# Fitting a nanobody to a charged loop and its neighboring helix

How does a protein grip a surface made largely of polar groups? Water already solvates them well, so a binder must replace each interaction it displaces. That is the problem at this site on a peptidoglycan recognition protein family protein from Clostridioides, where an acidic loop lies beside a short stretch of helix.

The target sequence is: MVDIIKMLTKKKCYPNKNNAKFIVIHETDNEDKGADAKRHAQALNNGNLEASVHYYVDDKVIYQTLDHKDGAWAVGKSYGTALVAGVTNYNSINIEICVNRDGNYTKARQNAIDLTRKLMKDLNISADKVIRHYDAKKNIVLVRCLIIQNYG

The starting nanobody is: QVQLQESGGGLVQAGDSLRLSCTTSGSTSRIRSRGWFRQAPGEEREFGASIHRDGFINYADSVKGRFTISRDNAKNTVYLQMNSLKAEDTAVYYCAARERGGGLTAESYDYWGQGTQVTVSS

Here is the predicted structure of the unmutated complex.
């Protein structure tokens, strides 16, 4: 598994409000060249993003941006996942796969899978609690996210 | 149809600050990024800064640390705060917008404002 680098922030989070029972996998809405995991982690730390996650994953590296005990700004009606039963910002670990055009998406996705397996073991989360955020076309306020079934 | 209107340009002294504004009107739901380019006399348009719809920001190395891009989504407005201005910052500054993912080049941008002149005297 590629390296996990910590760049933790208290911006855009619910401090100490998370009891992780789910892992939610998202994709960034940013295909721009250079929009990799490091650059997203930096943007979140600078307060420049409208949402947050625990992890950004690209084809070369993983950045952890929130402590697991902190809730992210990642799910709910404002973030396109309000209809997933039982999943909240207070009970999930949120992983975001970078889709930058200069990255290898297939490898980035595999790195996210590897991270997810590690977190399932570390946090005792079963495969049926791994949720993929999929939004086939929608976009208004939220980044396009992909809900991928059969992640287990 | 997307329209961009810049404001805030002018004549300032080296070391001064200036804030540019760009208001977007029309059918904006498909806009992915907005940004600022500049063009000095005899040169091509140069990328300055951009902000993606998700809040992700890019700066050109020449302005990093001195310029700050920000936005007010309720007003459909993007700002460029320019601090510690230098004579070499003299240019026409253009607001631009694009609907799809792209690079940091003018060719990636679909909509352009008319430009606002910024002149930095020494």
């Amino acid at each position: 598994m590629v390296d996990i680098i910590k760049m933790l922030t208290k911006k855009k989070c619910y401090p100490n409000k998370n009891n992780a029972k789910f892992i939610v996998i998202h994709e960034t809405d940013n295909e721009d060249k250079g929009a990799d995991a490091k650059r997203h982690a930096q943007a979140l730390n600078n307060g420049n993003l409208e949402a947050s996650v625990h992890y950004y994953v690209d084809d070369k590296v993983i950045y952890q941006t929130l402590d697991h005990k902190d809730g992210a700004w990642a799910v709910g009606k404002s973030y396109g996942t309000a209809l997933v039963a039982g999943v909240t910002n207070y009970n999930s670990i949120n992983i975001e796969i970078c889709v930058n055009r200069d990255g290898n998406y297939t490898k980035a996705r595999q790195n996210a899978i590897d991270l997810t397996r590690k977190l399932m073991k570390d946090l005792n989360i079963s495969a049926d609690k791994v949720i993929r955020h999929y939004d086939a076309k929608k976009n208004i306020v939220l980044v396009r996210c992909l809900i991928i079934q059969n992640y287990g | 149809q997307v329209q961009l209107q810049e404001s805030g340009g002018g004549l300032v002294q080296a070391g001064d600050s200036l804030r540019l504004s760009c208001t977007t009107s029309g059918s904006t739901s498909r806009i992915r990024s907005r940004g600022w380019f500049r063009q000095a006399p005899g040169e091509e348009r140069e990328f300055g800064a951009s902000i993606h719809r998700d809040g992700f920001i890019n700066y050109a190395d020449s302005v990093k640390g001195r310029f700050t891009i920000s936005r007010d989504n309720a007003k459909n407005t993007v700002y460029l705060q320019m601090n510690s201005l230098k004579a070499e910052d003299t240019a026409v500054y253009y607001c631009a917008a694009r609907e799809r993912g792209g690079g940091l080049t003018a060719e990636s941008y679909d909509y352009w404002g008319q430009g606002t002149q910024v002149t930095v005297s020494s």

Numbering runs sequentially along each chain, without an antibody scheme. All structures and outcomes here are computed, and none is measured.

At the start, the binder's Arg32 and Arg53 form salt bridges with target Asp29, its Arg98 with Asp32, and its Arg71 with Glu50. Binder Phe56 rests against the target's Ala35, Arg39 and His40.

## 1. Position 104

Does changing leucine 104 to phenylalanine weaken or strengthen predicted binding? It strengthens it. In the binder's CDR3, leucine makes no lasting contact, whereas the ring lies against target Asp32, probably because it offers more reach and a broad face. Binder Gly102 gains a backbone hydrogen bond with target Lys33, though binder Ile57 loses its bond to target Arg39. This becomes the working design.

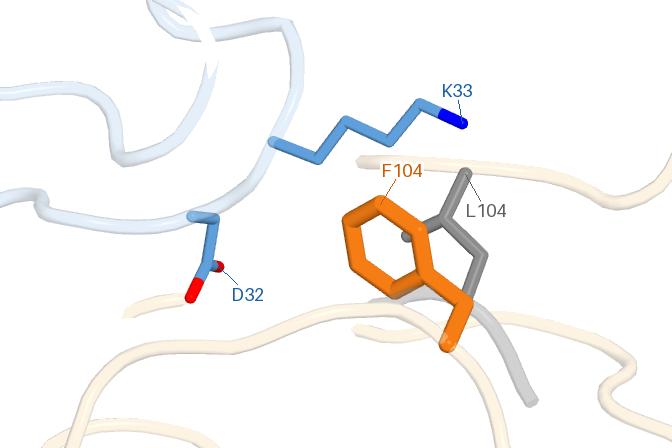
Leucine 104 to phenylalanine near target Asp32 and Lys33, with the old side chain gray, the new one orange and target residues blue. In every panel, a dashed line is a polar contact in that particular model; the text counts only contacts that most of the models share.

## 2. Positions 56 and 103

What is the predicted effect of phenylalanine 56 to leucine with glycine 103 to aspartate? Positive. Leu56 in CDR2 covers the same target residues as the ring did, while position 103 in CDR3 remains peripheral. Binder Asp54 gains hydrogen bonds to target Asn30 and His40, perhaps because a smaller neighbor lets it settle closer. We cannot divide the credit, and both substitutions carry forward.

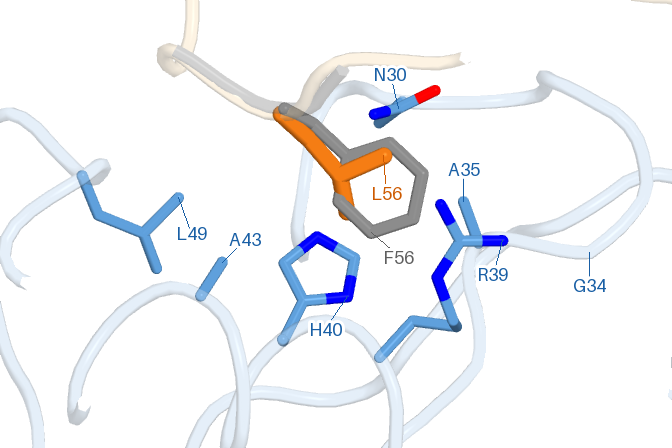
Phenylalanine 56 to leucine beside target Ala35, Arg39 and His40.

## 3. Positions 102 and 103

What does glycine 102 to tyrosine, with aspartate 103 back to glycine, do to modelled binding? It weakens it. Tyrosine packs against target Glu31, Asp32 and Arg101, and Gly103 bonds to Asp32, but the backbone bond to Lys33 disappears. So do the links from binder Asn58 to target Arg39 and binder Arg100 to target Glu31. The new contacts apparently cannot repay those losses, and the working design stays.

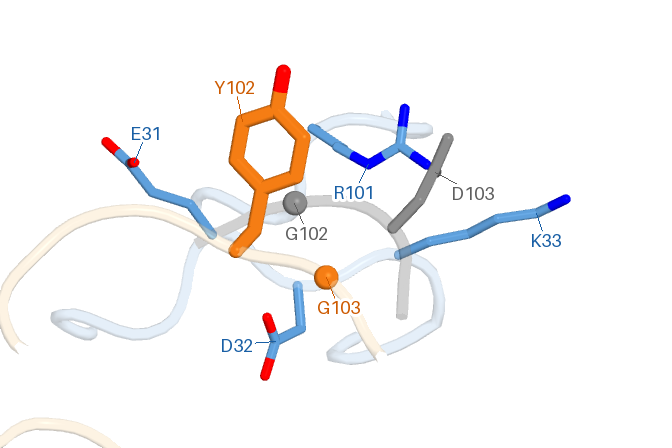
Glycine 102 to tyrosine and aspartate 103 to glycine near target Glu31, Asp32, Lys33 and Arg101.

## 4. Positions 53 and 54

True or false: with arginine 53 to tryptophan and aspartate 54 to phenylalanine, predicted binding falls below the working design's? True. Trp53 trades a salt bridge with target Asp29 for packing on Lys138. Phe54 keeps a backbone bond with target Glu50, but its ring cannot hydrogen-bond to Asn30 or His40. This part of CDR2 seems to need polar groups, and we keep neither substitution.

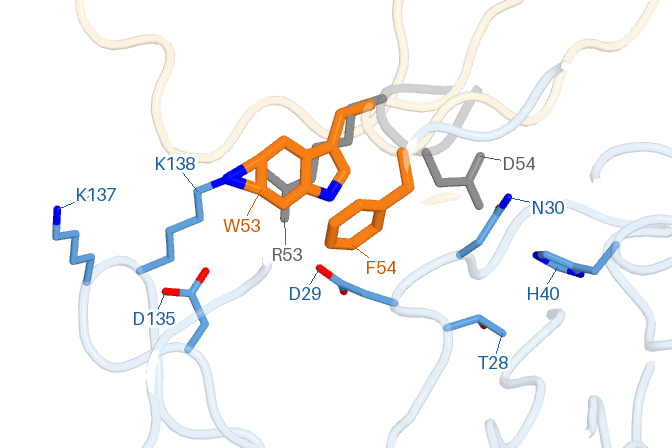
Arginine 53 to tryptophan and aspartate 54 to phenylalanine near target Asp29, Asn30, His40 and Lys138.

## 5. Position 100

Is arginine 100 to tyrosine expected to weaken or strengthen binding? To weaken it. The CDR3 arginine forms a salt bridge with target Glu31, which the uncharged tyrosine only grazes. Since nothing else is substituted, the lost charge pair is the likely cause. Arg100 stays.

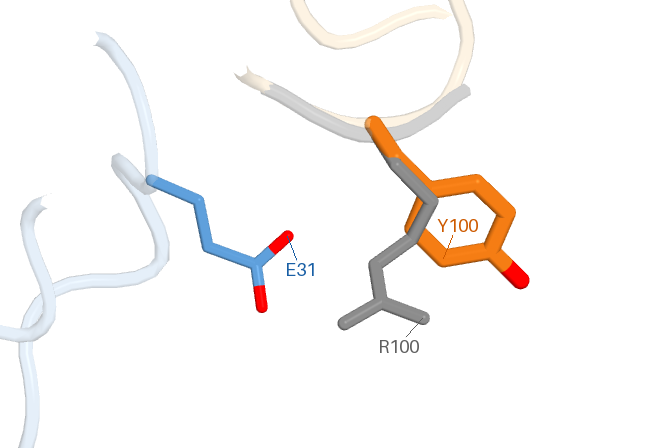
Arginine 100 to tyrosine beside target Glu31.

## 6. Positions 33 and 103

What is the computed effect of serine 33 to arginine with aspartate 103 to asparagine? Strongly negative. Beforehand, Ser33 in CDR1 just brushes target Asp32, and Asp103 brushes target Lys33 and Arg101. Afterward, the binder cannot be placed reliably, so we have no new contacts to explain the drop. The pair is discarded.

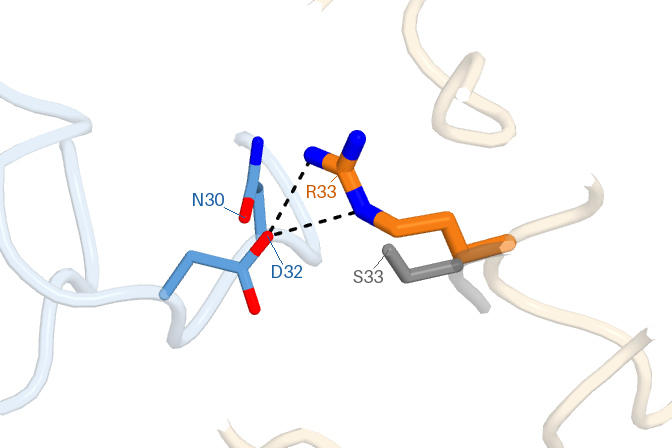
Serine 33 to arginine near target Asn30 and Asp32.

## 7. Position 54

What does aspartate 54 to asparagine do to predicted binding? It strengthens it. The amide keeps the hydrogen bonds to target Asn30 and His40, though the backbone bond with Glu50 goes, and binder Phe104 now packs on target Lys33 too. Plausibly, a neutral group sits more comfortably than a carboxylate beside an acidic loop. Asn54 joins the working design.

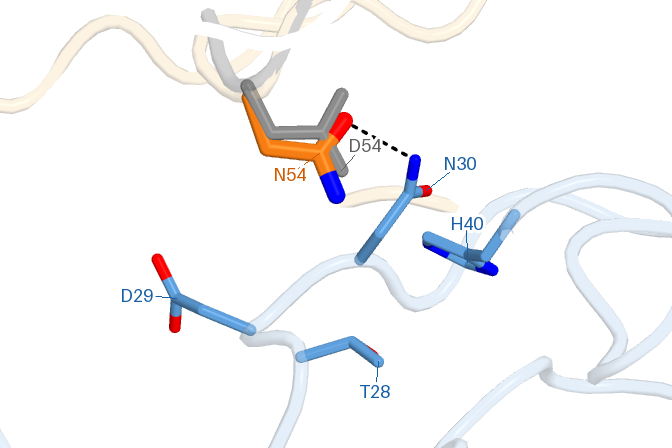
Aspartate 54 to asparagine beside target Asp29, Asn30 and His40.

## 8. Positions 33 and 101

True or false: serine 33 to aspartate with glycine 101 to tryptophan leaves the binder with lower predicted affinity? True, and much lower. Asp33 puts a negative charge close to target Asp32. Tryptophan packs on target Glu31 and Arg101, which the CDR3 glycine hardly touched, but binder Asn58, Arg100 and Gly102 lose their links to the target. Repulsion, crowding or both could be responsible, and neither substitution is kept.

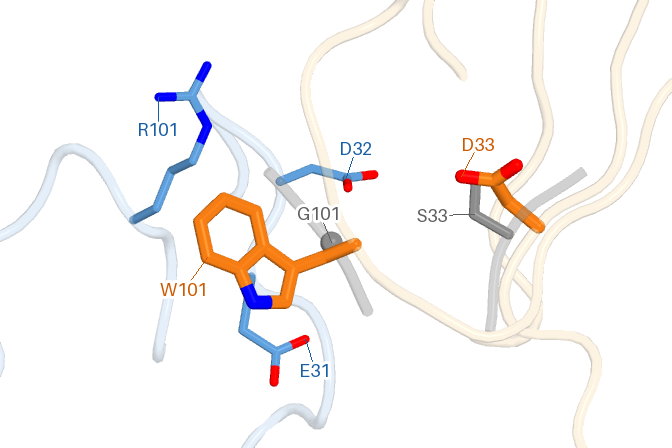
Glycine 101 to tryptophan and serine 33 to aspartate near target Glu31, Asp32 and Arg101.

## 9. Positions 101 and 104

Does glycine 101 to tyrosine, with phenylalanine 104 to arginine, weaken or strengthen modelled binding? It weakens it sharply. Tyrosine packs on target Glu31 and Arg101 and hydrogen-bonds to the latter, but Arg104 finds no stable partner where the ring covered Asp32 and Lys33. Binder Arg100 and Gly102 again lose their links, and binder His52 loses its bond to target Asp29's backbone. CDR3 may have been pushed out of position. The working design stands.

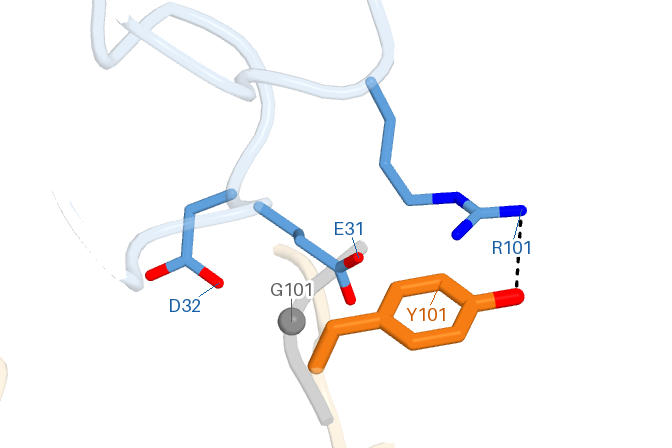
Glycine 101 to tyrosine near target Glu31, Asp32 and Arg101.

## 10. Position 108

What is the predicted effect of serine 108 to glutamate? Neutral. The CDR3 serine has no regular partner, while glutamate forms a salt bridge with target Arg101. Why no gain? An exposed charge pair may earn only about what it costs in lost hydration and mobility. We retain serine.

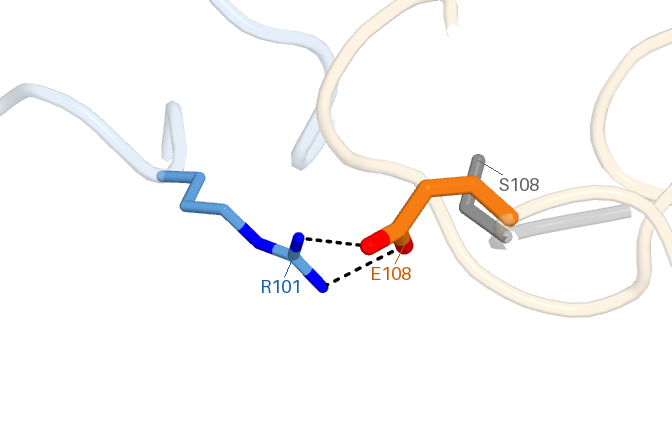
Serine 108 to glutamate beside target Arg101.

## 11. Position 33

What does serine 33 to proline do to computed binding? It weakens it greatly. Both residues scarcely touch target Asp32, yet binder Arg100 loses its salt bridge and Phe104 its packing. Proline restricts the backbone and lacks an amide hydrogen, so it may disturb the support that CDR1 gives CDR3. Ser33 stays.

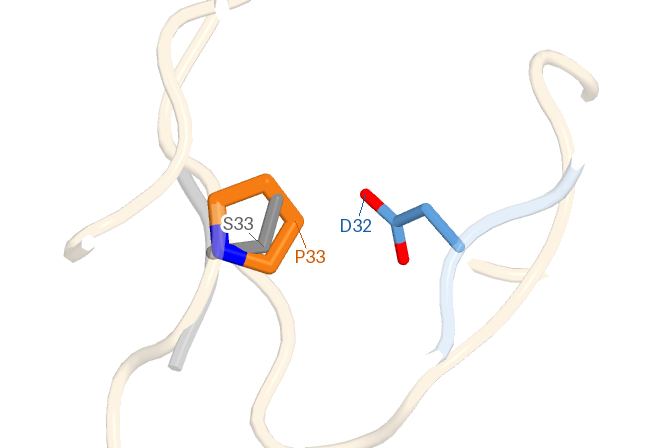
Serine 33 to proline near target Asp32.

## 12. Positions 98 and 104

True or false: with arginine 98 to lysine and phenylalanine 104 to isoleucine, the binder is expected to hold less well? True, by a wide margin. Lysine preserves the salt bridge to target Asp32, but isoleucine makes none of the ring's contacts, and binder Arg100 and Gly102 lose their links. This fits a need for the ring at 104, although lysine may share the blame. We drop both.

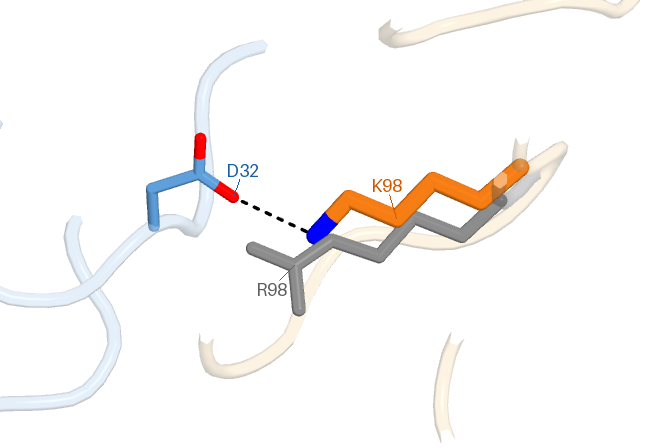
Arginine 98 to lysine beside target Asp32.

## 13. Positions 54 and 56

Does asparagine 54 back to aspartate, with leucine 56 to methionine, weaken or strengthen predicted binding? Neither; it holds about steady. Asp54 keeps the bond to target Asn30 and regains the backbone bond with Glu50, but loses His40. Methionine extends leucine's packing to target Ala43. Since asparagine beat aspartate earlier, methionine may be compensating, though it is never tested alone. The working design is unchanged.

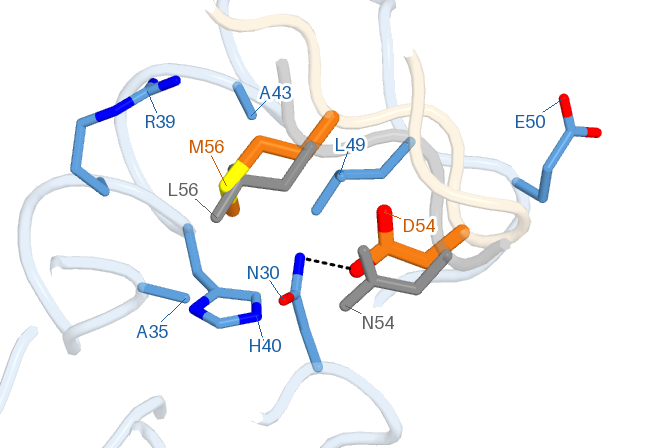
Leucine 56 to methionine and asparagine 54 to aspartate near target Asn30, Arg39, His40, Ala43 and Glu50.

## 14. Positions 56 and 101

What is the modelled effect of leucine 56 to tyrosine with glycine 101 to arginine? Heavily negative. Leucine had packed against the target's helix and glycine had skimmed its acidic loop, but now no trustworthy complex emerges. Both replacements add bulk, although without contacts we can only guess at crowding. Neither carries forward.

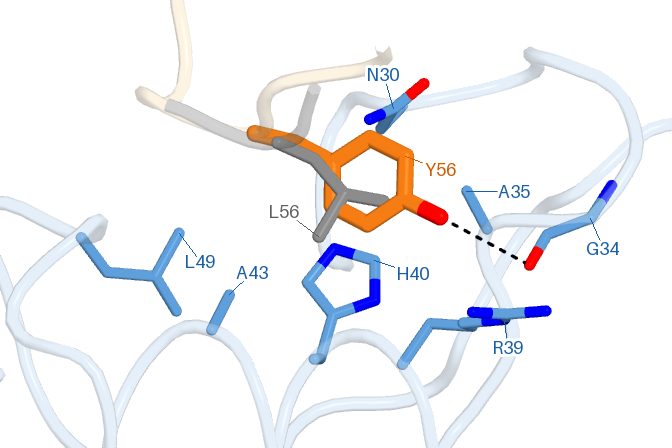
Leucine 56 to tyrosine near target Ala35, Arg39 and His40.

## 15. Positions 54 and 98

What does asparagine 54 to arginine, with arginine 98 to asparagine, do to predicted binding? It weakens it severely. The binder's position becomes uncertain, leaving no contacts to read. Asn98 lacks the charge that paired with target Asp32, and Arg54 may be too long to bridge Asn30 and His40. Either could matter, and both are rejected.

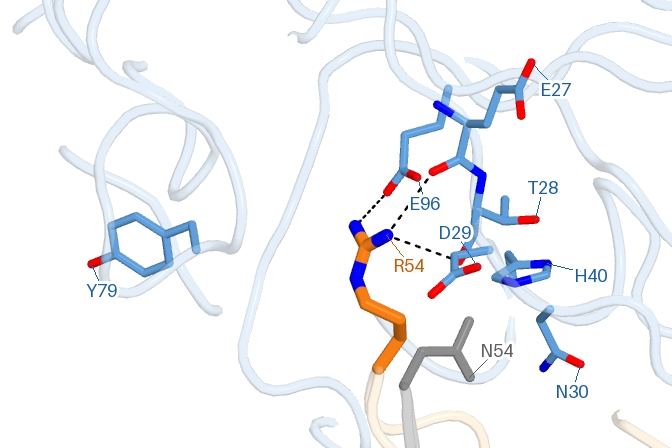
Asparagine 54 to arginine near target Asp29, Asn30 and His40.

## What the target asks of a binder

The best overall is design 7, which carries phenylalanine 56 to leucine, aspartate 54 to asparagine, glycine 103 to aspartate and leucine 104 to phenylalanine. It is predicted to bind far better than the starting nanobody, with a confidently modelled interface.

Its sequence is: QVQLQESGGGLVQAGDSLRLSCTTSGSTSRIRSRGWFRQAPGEEREFGASIHRNGLINYADSVKGRFTISRDNAKNTVYLQMNSLKAEDTAVYYCAARERGGDFTAESYDYWGQGTQVTVSS

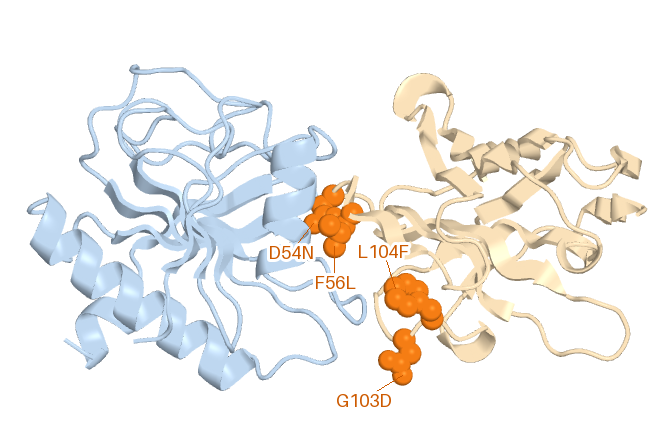
The final complex, with the target pale blue, the binder pale orange and side chains that differ from the start as orange spheres.

The predictions favor positive charges facing the acidic loop: binder Arg32, Arg98 and Arg100 pair with target Asp29, Asp32 and Glu31, respectively. In CDR2, they favor a small neutral amide at 54 for target Asn30 and His40, and an aliphatic side chain at 56 against Ala35, Arg39 and His40. Binder His52 bonds to target Asp29's backbone, while Ile57 and Asn58 hold target Arg39. In CDR3, they favor an aromatic ring at 104 over target Asp32 and Lys33, with Gly102 bonding to Lys33's backbone.

The predictions argue against replacing binder Ser33, especially with proline, and against trading polar CDR2 residues for large rings. Bulk at binder Gly101 or Gly102 also fares poorly, though it is only tested alongside other substitutions. An added contact is worth little here if it displaces those already in place.